# Designing a minibinder around a loop tryptophan of a barstar family protein

A tryptophan in a surface loop was the landmark of this binding site. Its broad indole ring lay among acidic side chains, with neighbouring strands, loops and a short stretch of helix completing the surface. The target was a barstar family protein from Nocardioides, and the binder was a helical miniprotein of 81 residues. All structures and binding effects described here were computed, not measured in a laboratory.

Target sequence: MSGLAALLAGHTPPGVYQWHNAAPAADVQHAVEHAGWTFRYLDGWTLEDQESFLKSAAACLDADPPSDVESLADCLGGLEVGDHGMVLLWDGWSPLCRQDEGTFRKAVEVFRRRATASEGGPLAVVLRGEGPEIDLEELPIKH

Starting binder: MSEEKKLAVKAAARRFVYFVKRGGAYDPSDVEFLRDILRNGSPEDRRFVIESLFDAAEFMLGDGAERFFREKEEKIKVLFQ

Computed backbone of the complex, before any changes:
């Protein structure tokens, strides 16, 4: 939880991060919402292809599924992030990464563009799981 | 079993491997779900659960999968008997 705590305290910039924490998702949601952040959960444990990913990601964002990953950017543009920002937990990212690496890479890039955009408010996308090596920073710990 | 149930088995196996690997609490409902199939399912369904557990470990841990099962052997036997 320490990396999440630093994020919620405002010490970690918006971005896309990986995370290896073992807290139950319900406990993560409680911590995020208790700190005043909006929480969104993307259950990735079954997601192995573009169609299933887009359907689940759009549902996570309260949007209609787009026809391609680049169009997911429109769903992200409509997010209500609240006063402190939003944490999007993508739990179980490796099935997509292994089975459809192209879709996975595009999704990460779309998330990164939104998370680092100057508009729309703070977004931190946290990828939790084990899998192939990916080019994402671990969620930083503060001490 | 149905394709929907097969995906649920894969997901449960993936969560189990991840949370046990990280020393966290596995979800007891995942274990109950898999155990029921192992005890009461057809030979084909039982094989699919076993394969899903091995595939989940290979998928996430790569070369570490064998070590995972060796180190966790007693826990897995107790949970799934």
């Amino acid at each position: 939880m320490s990396g999440l705590a630093a994020l919620l305290a405002g010490h970690t910039p918006p971005g896309v991060y990986q995370w290896h924490n073992a807290a139950p998702a319900a406990d993560v949601q409680h911590a995020v919402e208790h700190a005043g952040w909006t929480f969104r959960y993307l259950d990735g444990w079954t997601l192995e292809d573009q169609e299933s990913f887009l359907k689940s990601a759009a549902a996570c964002l309260d949007a209609d599924p787009p026809s391609d990953v680049e169009s997911l950017a429109d769903c992200l543009g409509g997010l209500e992030v609240g006063d402190h920002g939003m944490v999007l937990l993508w739990d179980g990212w490796s099935p997509l990464c292994r089975q459809d690496e192209g879709t996975f890479r595009k999704a990460v890039e779309v998330f990164r563009r939104r998370a680092t955009a100057s508009e729309g408010g703070p977004l931190a996308v946290v990828l939790r799981g084990e899998g192939p090596e990916i080019d994402l920073e671990e969620l930083p710990i503060k001490h | 079993m149905s394709e929907e149930k097969k995906l649920a088995v894969k997901a449960a196996a993936r969560r189990f491997v991840y949370f046990v690997k990280r020393g966290g609490a596995y979800d007891p409902s995942d274990v109950e779900f898999l155990r029921d199939i192992l005890r009461n399912g057809s030979p084909e369904d039982r094989r699919f659960v076993i394969e899903s557990l091995f595939d989940a470990a290979e998928f996430m841990l790569g070369d570490g999968a064998e070590r995972f099962f060796r180190e966790k052997e007693e826990k897995i036997k107790v949970l799934f008997q």

The tryptophan was the target's W45. In the starting model, the binder's first helix laid A11, R14, R15 and Y18 against it, while the binder's K10 and R14 paired with the target's E48. From the third helix, the binder's F59 rested on the target's S94, P95 and R98, and its M60 and L61 reached the target's E130.

Each step introduced one or more mutations into the baseline, meaning the best design up to that point, and was compared with it. All mutations were in the binder.

## Step 1: R14A/R15F

R14A/R15F was expected to weaken the complex severely, and the model no longer placed the binder with confidence. Both first-helix arginines had lain against the target's W45, and R14 had also hydrogen-bonded to its backbone, touched P95 and formed a salt bridge with E48. Alanine and phenylalanine offer neither charge nor side-chain hydrogen bonds, which probably mattered on this acidic surface, although the two losses could not be separated.

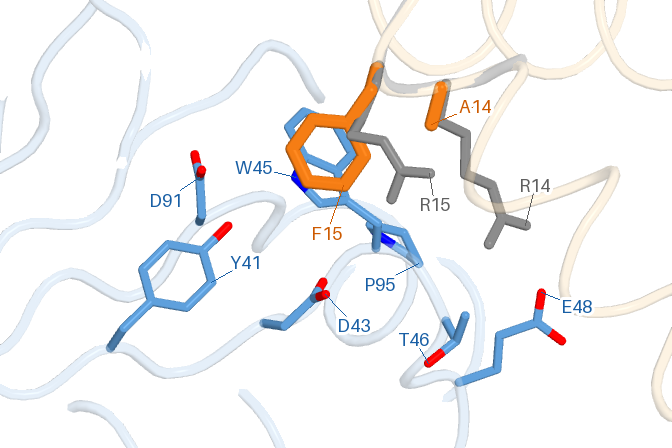
R14A/R15F laid onto the baseline pose near the target's D43, W45 and E48, with old side chains gray, new ones orange and target residues blue. Each close-up shows one of several predicted models, with close polar atoms joined by dashes; some don't hold up in repeat predictions, and the text doesn't count them.

## Step 2: R22Q/G24E/G64E/E73S

Modelling R22Q/G24E/G64E/E73S suggested poorer binding. At the end of the first helix, glutamine kept R22's contact with the target's H20 and added A22, but gave up the salt bridge to E130. The other new residues made no lasting contact. Elsewhere, the binder's R15 gained a salt bridge to the target's D43, while its K10 lost the one to E48. Added negative charge may have suited the acidic site poorly, but no single cause was isolated.

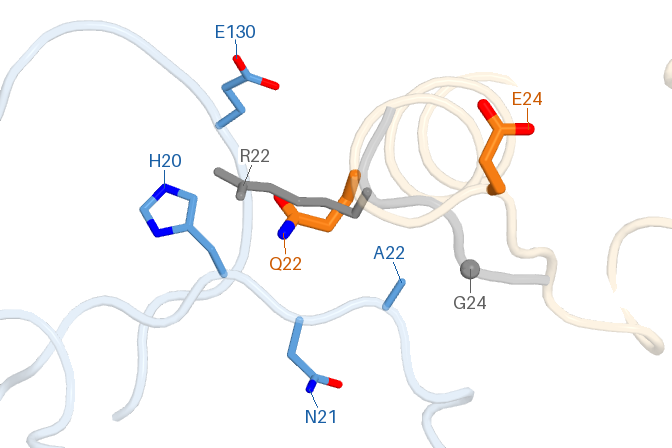
R22Q and G24E with the target's H20, N21, A22 and E130.

## Step 3: A11S

Taken alone, A11S was predicted to bind more tightly than the baseline. Alanine had simply rested on the target's W45, whereas serine, scarcely larger, donated a hydrogen bond to D43. One helical turn away, the binder's R15 engaged the target's Y41 and D43, and its L7 settled on T46. These gains apparently outweighed the losses, which included the salt bridge between the binder's K10 and the target's E48. A11S entered the baseline.

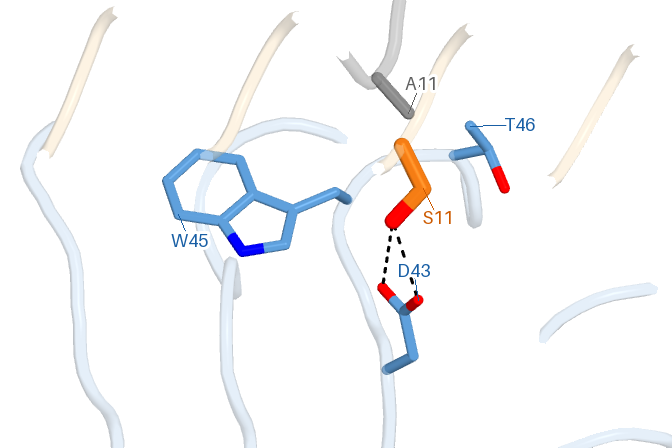
A11S beside the target's D43, W45 and T46.

## Step 4: K21N/P28V

Once K21N/P28V was introduced, the computed interaction weakened sharply. In this baseline, the binder's K21 had formed a salt bridge with the target's E130, and its P28, in the second helix, had lain against the target's P24. Neither replacement held a contact, and the binder's R15 also lost its links to the target's Y41 and D91. Removing a charge and a rigid proline together may have disturbed the seating of the whole first helix.

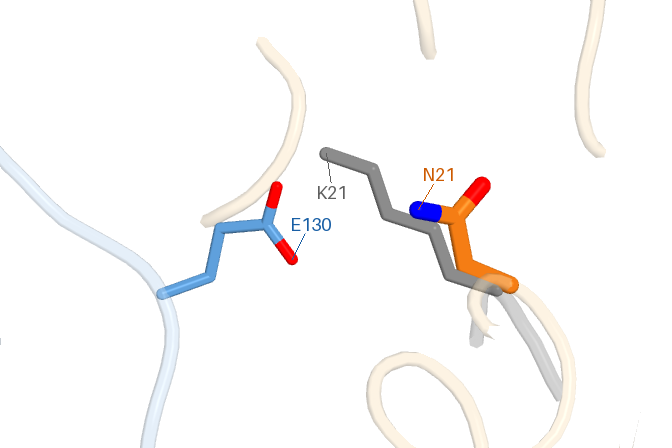
K21N near the target's E130.

## Step 5: R22Q/D27M

According to the prediction, R22Q/D27M bound far worse than the baseline, with no reliable docking arrangement. The binder's R22 had paired with the target's E130 and hydrogen-bonded to the backbone of H20. Its loop residue D27 had touched the target's P24 and hydrogen-bonded to the backbone of A25. Aspartate is well suited to accepting such a bond and methionine is not, but either mutation could have contributed.

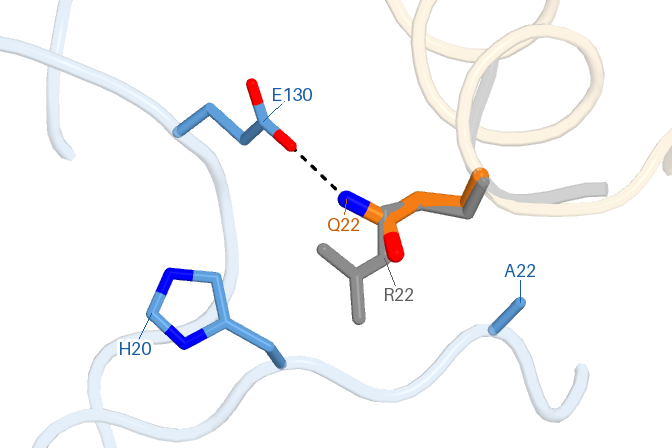
R22Q with the target's H20, A22 and E130.

## Step 6: G23F/M60L

With G23F/M60L applied, predicted binding was enhanced. Glycine at the end of the first helix had offered the target nothing, whereas phenylalanine covered its H20, N21 and A22. In the third helix, leucine retained methionine's contact with the target's W45 and also reached E130. The newly buried surface plausibly made up for contacts lost by the binder's R15 and Y18. Both mutations were carried forward, with their individual shares unknown.

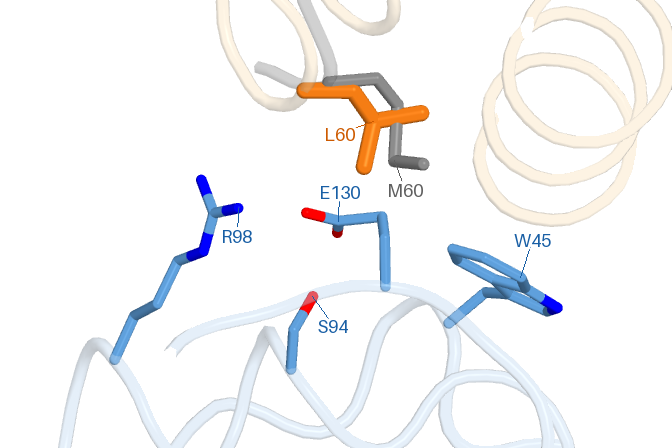
M60L among the target's W45, S94, R98 and E130.

## Step 7: S11A/R22Q

S11A/R22Q was expected to leave the complex about as stable as before. Returning to alanine removed the hydrogen bond to the target's D43, and glutamine lost only a glancing contact with H20, since the binder's R22 no longer paired with E130. Unless the mutations offset each other, the serine mattered less here than when it first appeared. The baseline kept S11 and R22.

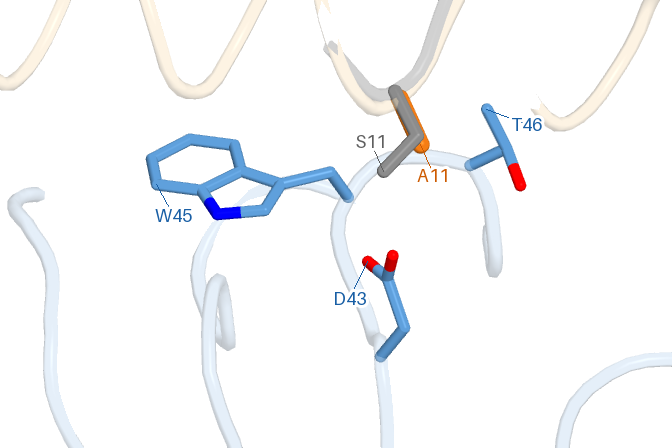
S11A beside the target's D43, W45 and T46.

## Step 8: Y18M/F59Q

Modelling Y18M/F59Q pointed to much poorer binding. The binder's Y18 had spanned the target's W45, G129 and E130, and methionine no longer reached G129. The binder's F59 had sat on the target's P95 and R98, but glutamine left that helix and merely grazed E48. Aromatic rings fit well against proline and the flat parts of other residues, so exchanging both rings for flexible chains probably loosened the fit.

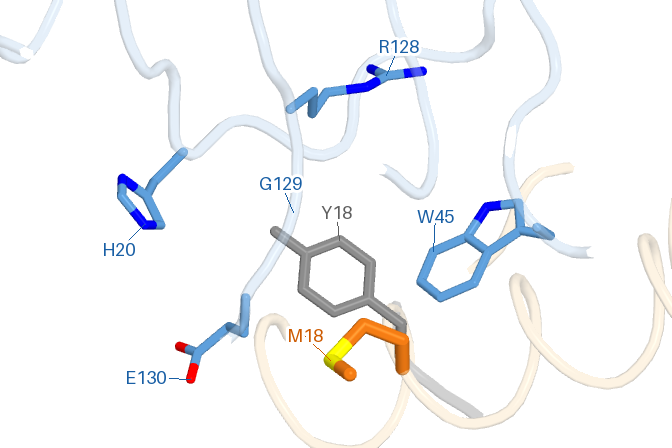
Y18M with the target's W45, R128, G129 and E130.

## Step 9: L7V

On its own, L7V was predicted to bind about as tightly as the baseline. Near the start of the first helix, valine touched the target's T46 just as leucine had, suggesting that this peripheral contact did not need the longer side chain. The mutation was not adopted.

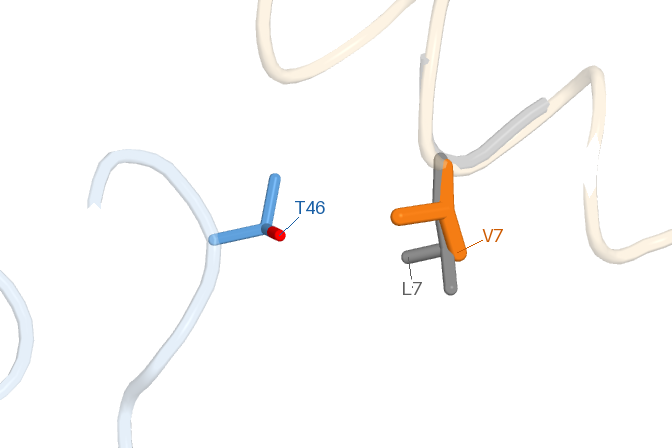
L7V against the target's T46.

## Step 10: R15G

Once R15G was introduced, the modelled interaction weakened drastically and the binder's position became uncertain. Arginine had hydrogen-bonded to the target's Y41, formed a salt bridge with D43 and lain against W45. Glycine removed all of this and also tends to destabilize helices. As a single mutation, it tied the loss directly to position 15.

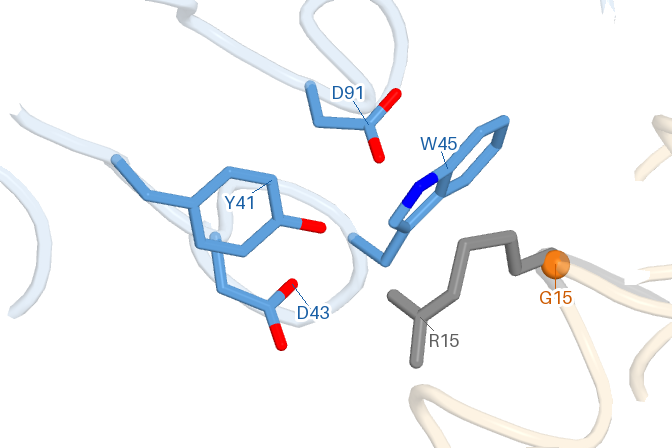
R15G laid onto the baseline pose by the target's Y41, D43, W45 and D91.

## Step 11: S11I/R15F

The prediction had S11I/R15F binding far worse than the baseline, without a dependable pose. The binder's S11 and R15 had both been polar partners of the target's D43. Their hydrophobic replacements could not satisfy that carboxylate, and although phenylalanine might in principle have stacked on the target's W45, it evidently did not rescue the pair.

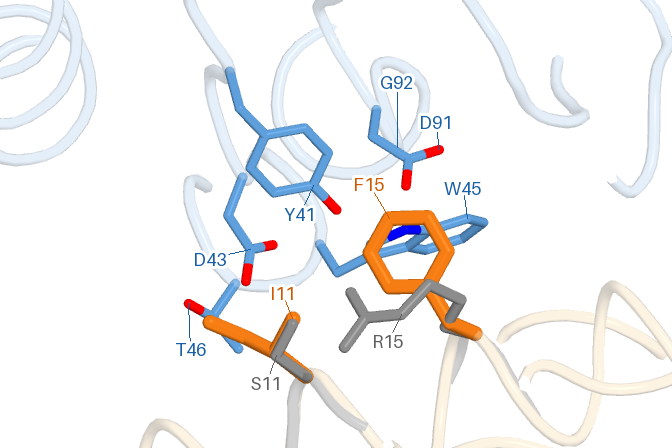
S11I/R15F laid onto the baseline pose near the target's Y41, D43, W45 and D91.

## Step 12: S11R/R22Y/F23Y/F69Y

With S11R/R22Y/F23Y/F69Y applied, computed binding was greatly reduced. Yet the binder's R11 formed a salt bridge with the target's D43, its Y22 reached E130, and its Y23 added a hydrogen bond to the backbone of N21. Its Y69 stayed off the interface, and its L60 lost touch with the target's E130. These contacts did not explain so large a drop, though crowding by arginine at position 11 was one possibility.

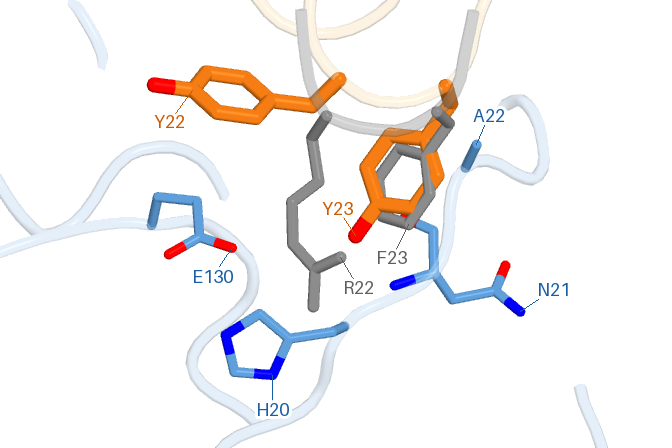
R22Y and F23Y with the target's H20, N21, A22 and E130.

## Step 13: R15T

R15T was expected to weaken the complex greatly, and no convincing arrangement emerged. Threonine can form hydrogen bonds, but it is short and uncharged, and probably could not extend past the target's W45 to Y41 and D43 as arginine had. Together with R15G, this suggested that the position needed reach and charge, with polarity alone being insufficient.

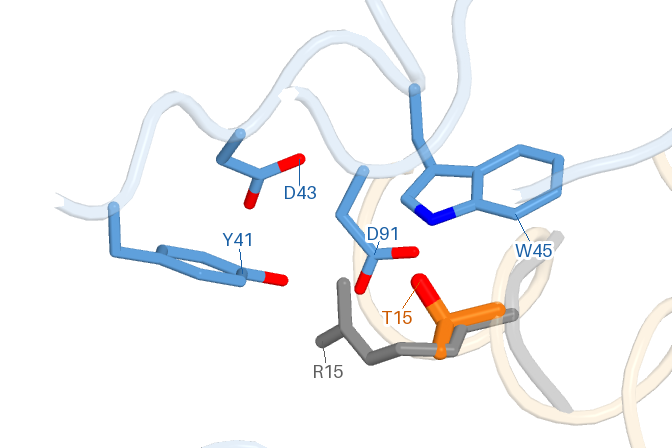
R15T laid onto the baseline pose by the target's Y41, D43, W45 and D91.

## Step 14: L7T/F19L/R22Y/E73S

Modelling L7T/F19L/R22Y/E73S indicated better binding. The binder's T7 kept the contact with the target's T46, its L19 stayed on A22 but released R128, and its Y22 lay against E130. Its S73 was away from the interface.

Unchanged binder residues gained as well: R15 added a salt bridge to the target's D91, Y18 reached R128, and F59 extended to Q99. The smaller leucine may have let the helix settle closer, but no mutation could be credited alone, and R22Y and E73S had each appeared in poorer variants. All four joined the baseline.

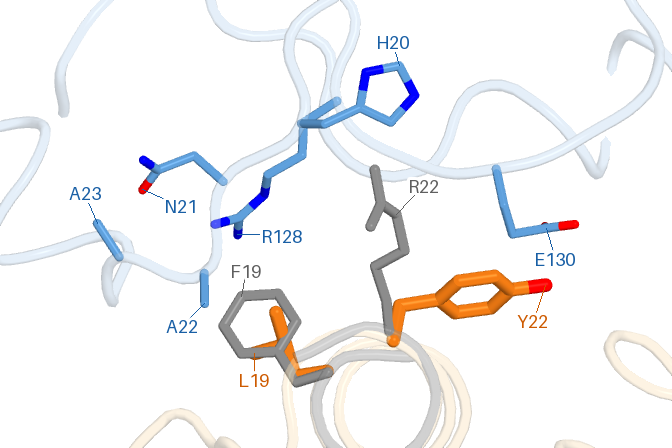
F19L and R22Y with the target's H20, A22, R128 and E130.

## Step 15: K10A

By itself, K10A was predicted to bind much as the baseline did. The lysine's early salt bridge to the target's E48 had already disappeared, and lysine and alanine alike only brushed T46, so there was apparently little to lose. The baseline retained K10.

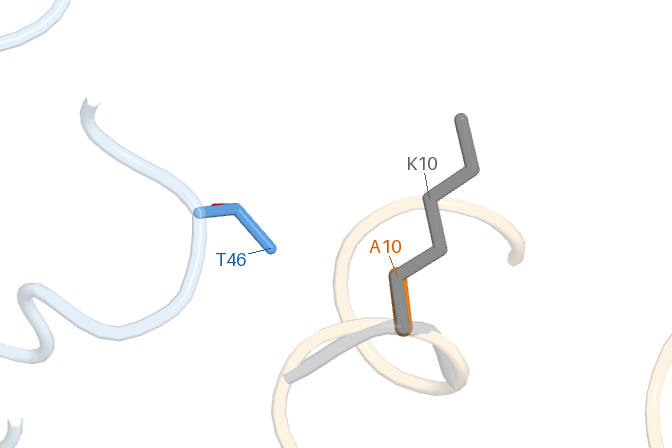
K10A near the target's T46.

## Step 16: R14F/R15K/D27N/F59M

Once R14F/R15K/D27N/F59M was introduced, the predicted interaction weakened profoundly, leaving no trustworthy pose. Lysine preserved the charge at position 15, but lacks the branched guanidinium group with which arginine had linked the target's Y41, D43 and D91. The variant also removed the binder's charged partner for the target's E48, its ring on P95 and its aspartate beside A25, so it was no clean test of lysine.

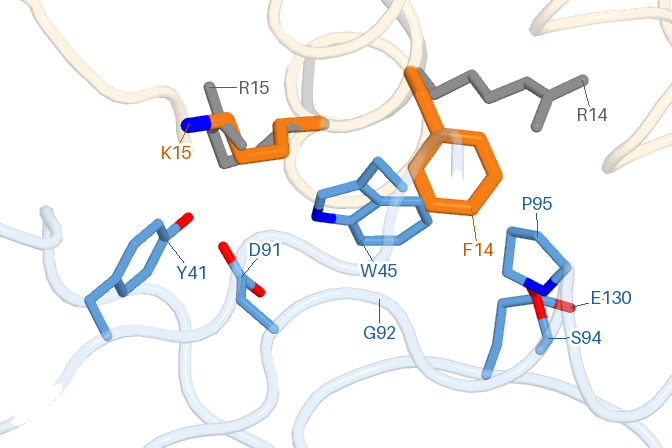
R14F and R15K laid onto the baseline pose near the target's Y41, W45, D91 and P95.

## Step 17: L19T/L60Y

According to the prediction, L19T/L60Y bound much worse than the baseline. Threonine still touched the target's A22. Tyrosine stayed on W45 and hydrogen-bonded to S94, but lost E130. The binder's Y18, P28 and F59 also lost contact with the target's R128, P24 and Q99, respectively. A bulkier residue at 60 or a less hydrophobic one at 19 may have shifted the fit, at a cost the new hydrogen bond did not repay.

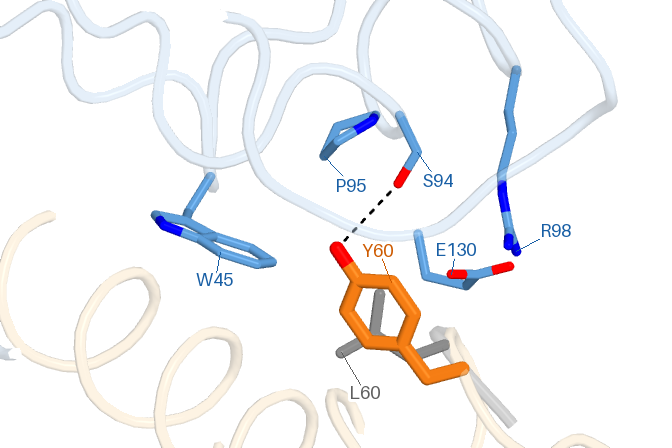
L60Y among the target's W45, S94, P95, R98 and E130.

## Step 18: T7E/R14V/F59W/L60D

With T7E/R14V/F59W/L60D applied, modelled binding fell steeply and the binder could not be placed reliably. Valine could not reproduce R14's bonds to the target's E48 and W45 backbone. Aspartate put a negative charge where leucine had touched the target's W45 and E130, and glutamate added another near T46. Charge repulsion was a plausible contributor, and the effect of the larger ring at 59 remained unresolved.

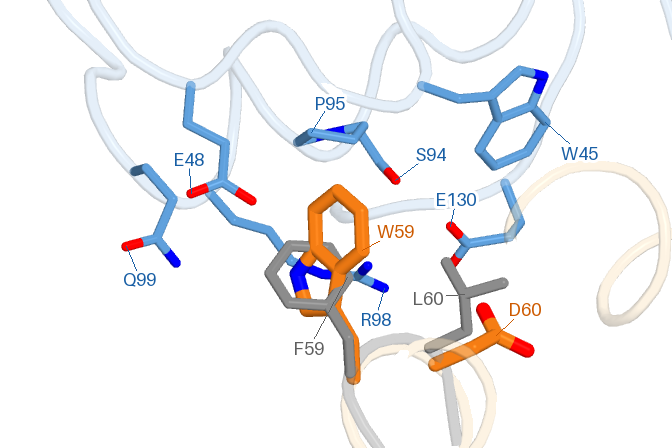
F59W and L60D laid onto the baseline pose by the target's W45, P95, R98 and E130.

## Step 19: R15D/Y22F/A25G/F59Y

R15D/Y22F/A25G/F59Y was expected to weaken the complex severely, again without a settled pose. Aspartate reversed the charge facing the target's D43 and D91, making it the likeliest cause given the single mutations at position 15. The remaining changes were milder: a hydroxyl removed near the target's E130, another added near P95, and a methyl group lost from a binder loop that had only skimmed the target's A22.

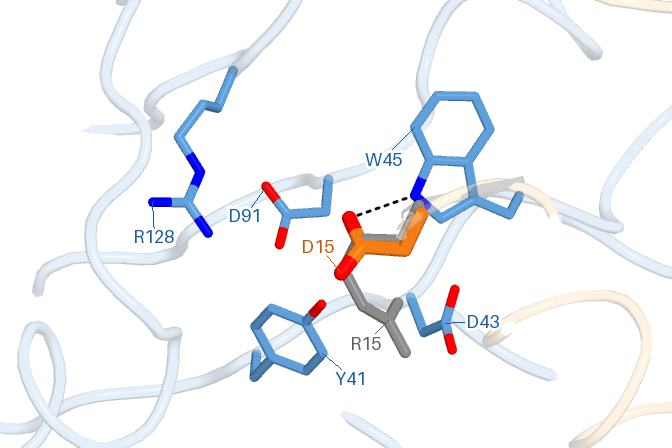
R15D with the target's Y41, D43, W45, D91 and R128.

## The resulting design

The best design came from step 14 and differed from the start by L7T/A11S/F19L/R22Y/G23F/M60L/E73S. It was predicted to bind far better than the starting binder, with a confidently modelled interface.

Final binder: MSEEKKTAVKSAARRFVYLVKYFGAYDPSDVEFLRDILRNGSPEDRRFVIESLFDAAEFLLGDGAERFFREKSEKIKVLFQ

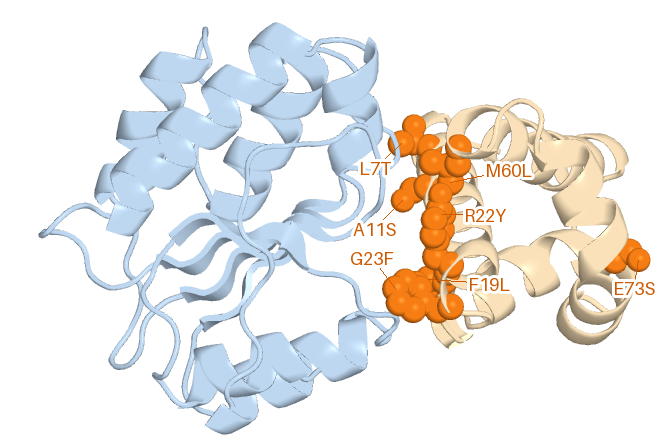
The whole final complex, with the target pale blue, the binder pale orange and side chains that differ from the start as orange spheres.

## What the predictions favored for this target

The predictions favored a binder that surrounded the target's W45 while meeting the nearby acids with positive charge. The clearest requirement was arginine at binder position 15, reaching the target's Y41, D43 and D91. Every variant that replaced it lost a confident pose. Arginine at 14 served the target's W45 and E48, although it was only ever replaced alongside other residues.

Around this centre, the favored binder had aromatic rings at 18, against the target's W45 and R128 to E130, at 23, over H20 to A22, and at 59, on P95, R98 and Q99. Leucines at 19 and 60, tyrosine at 22, and the D27 and P28 pair beside the target's P24 completed the fit. All these preferences rested on combined mutations. Position 11 suited a small residue, with serine's advantage depending on the background, while positions 7 and 10 tolerated the smaller side chains tried.

The changes to avoid were removing or reversing the charge at 15 and, less certainly, replacing R14, putting bulk at 11, exchanging the rings at 18 and 59 for flexible chains, or placing a large or acidic residue at 60. An extra hydrogen bond or salt bridge did not by itself ensure better predicted binding.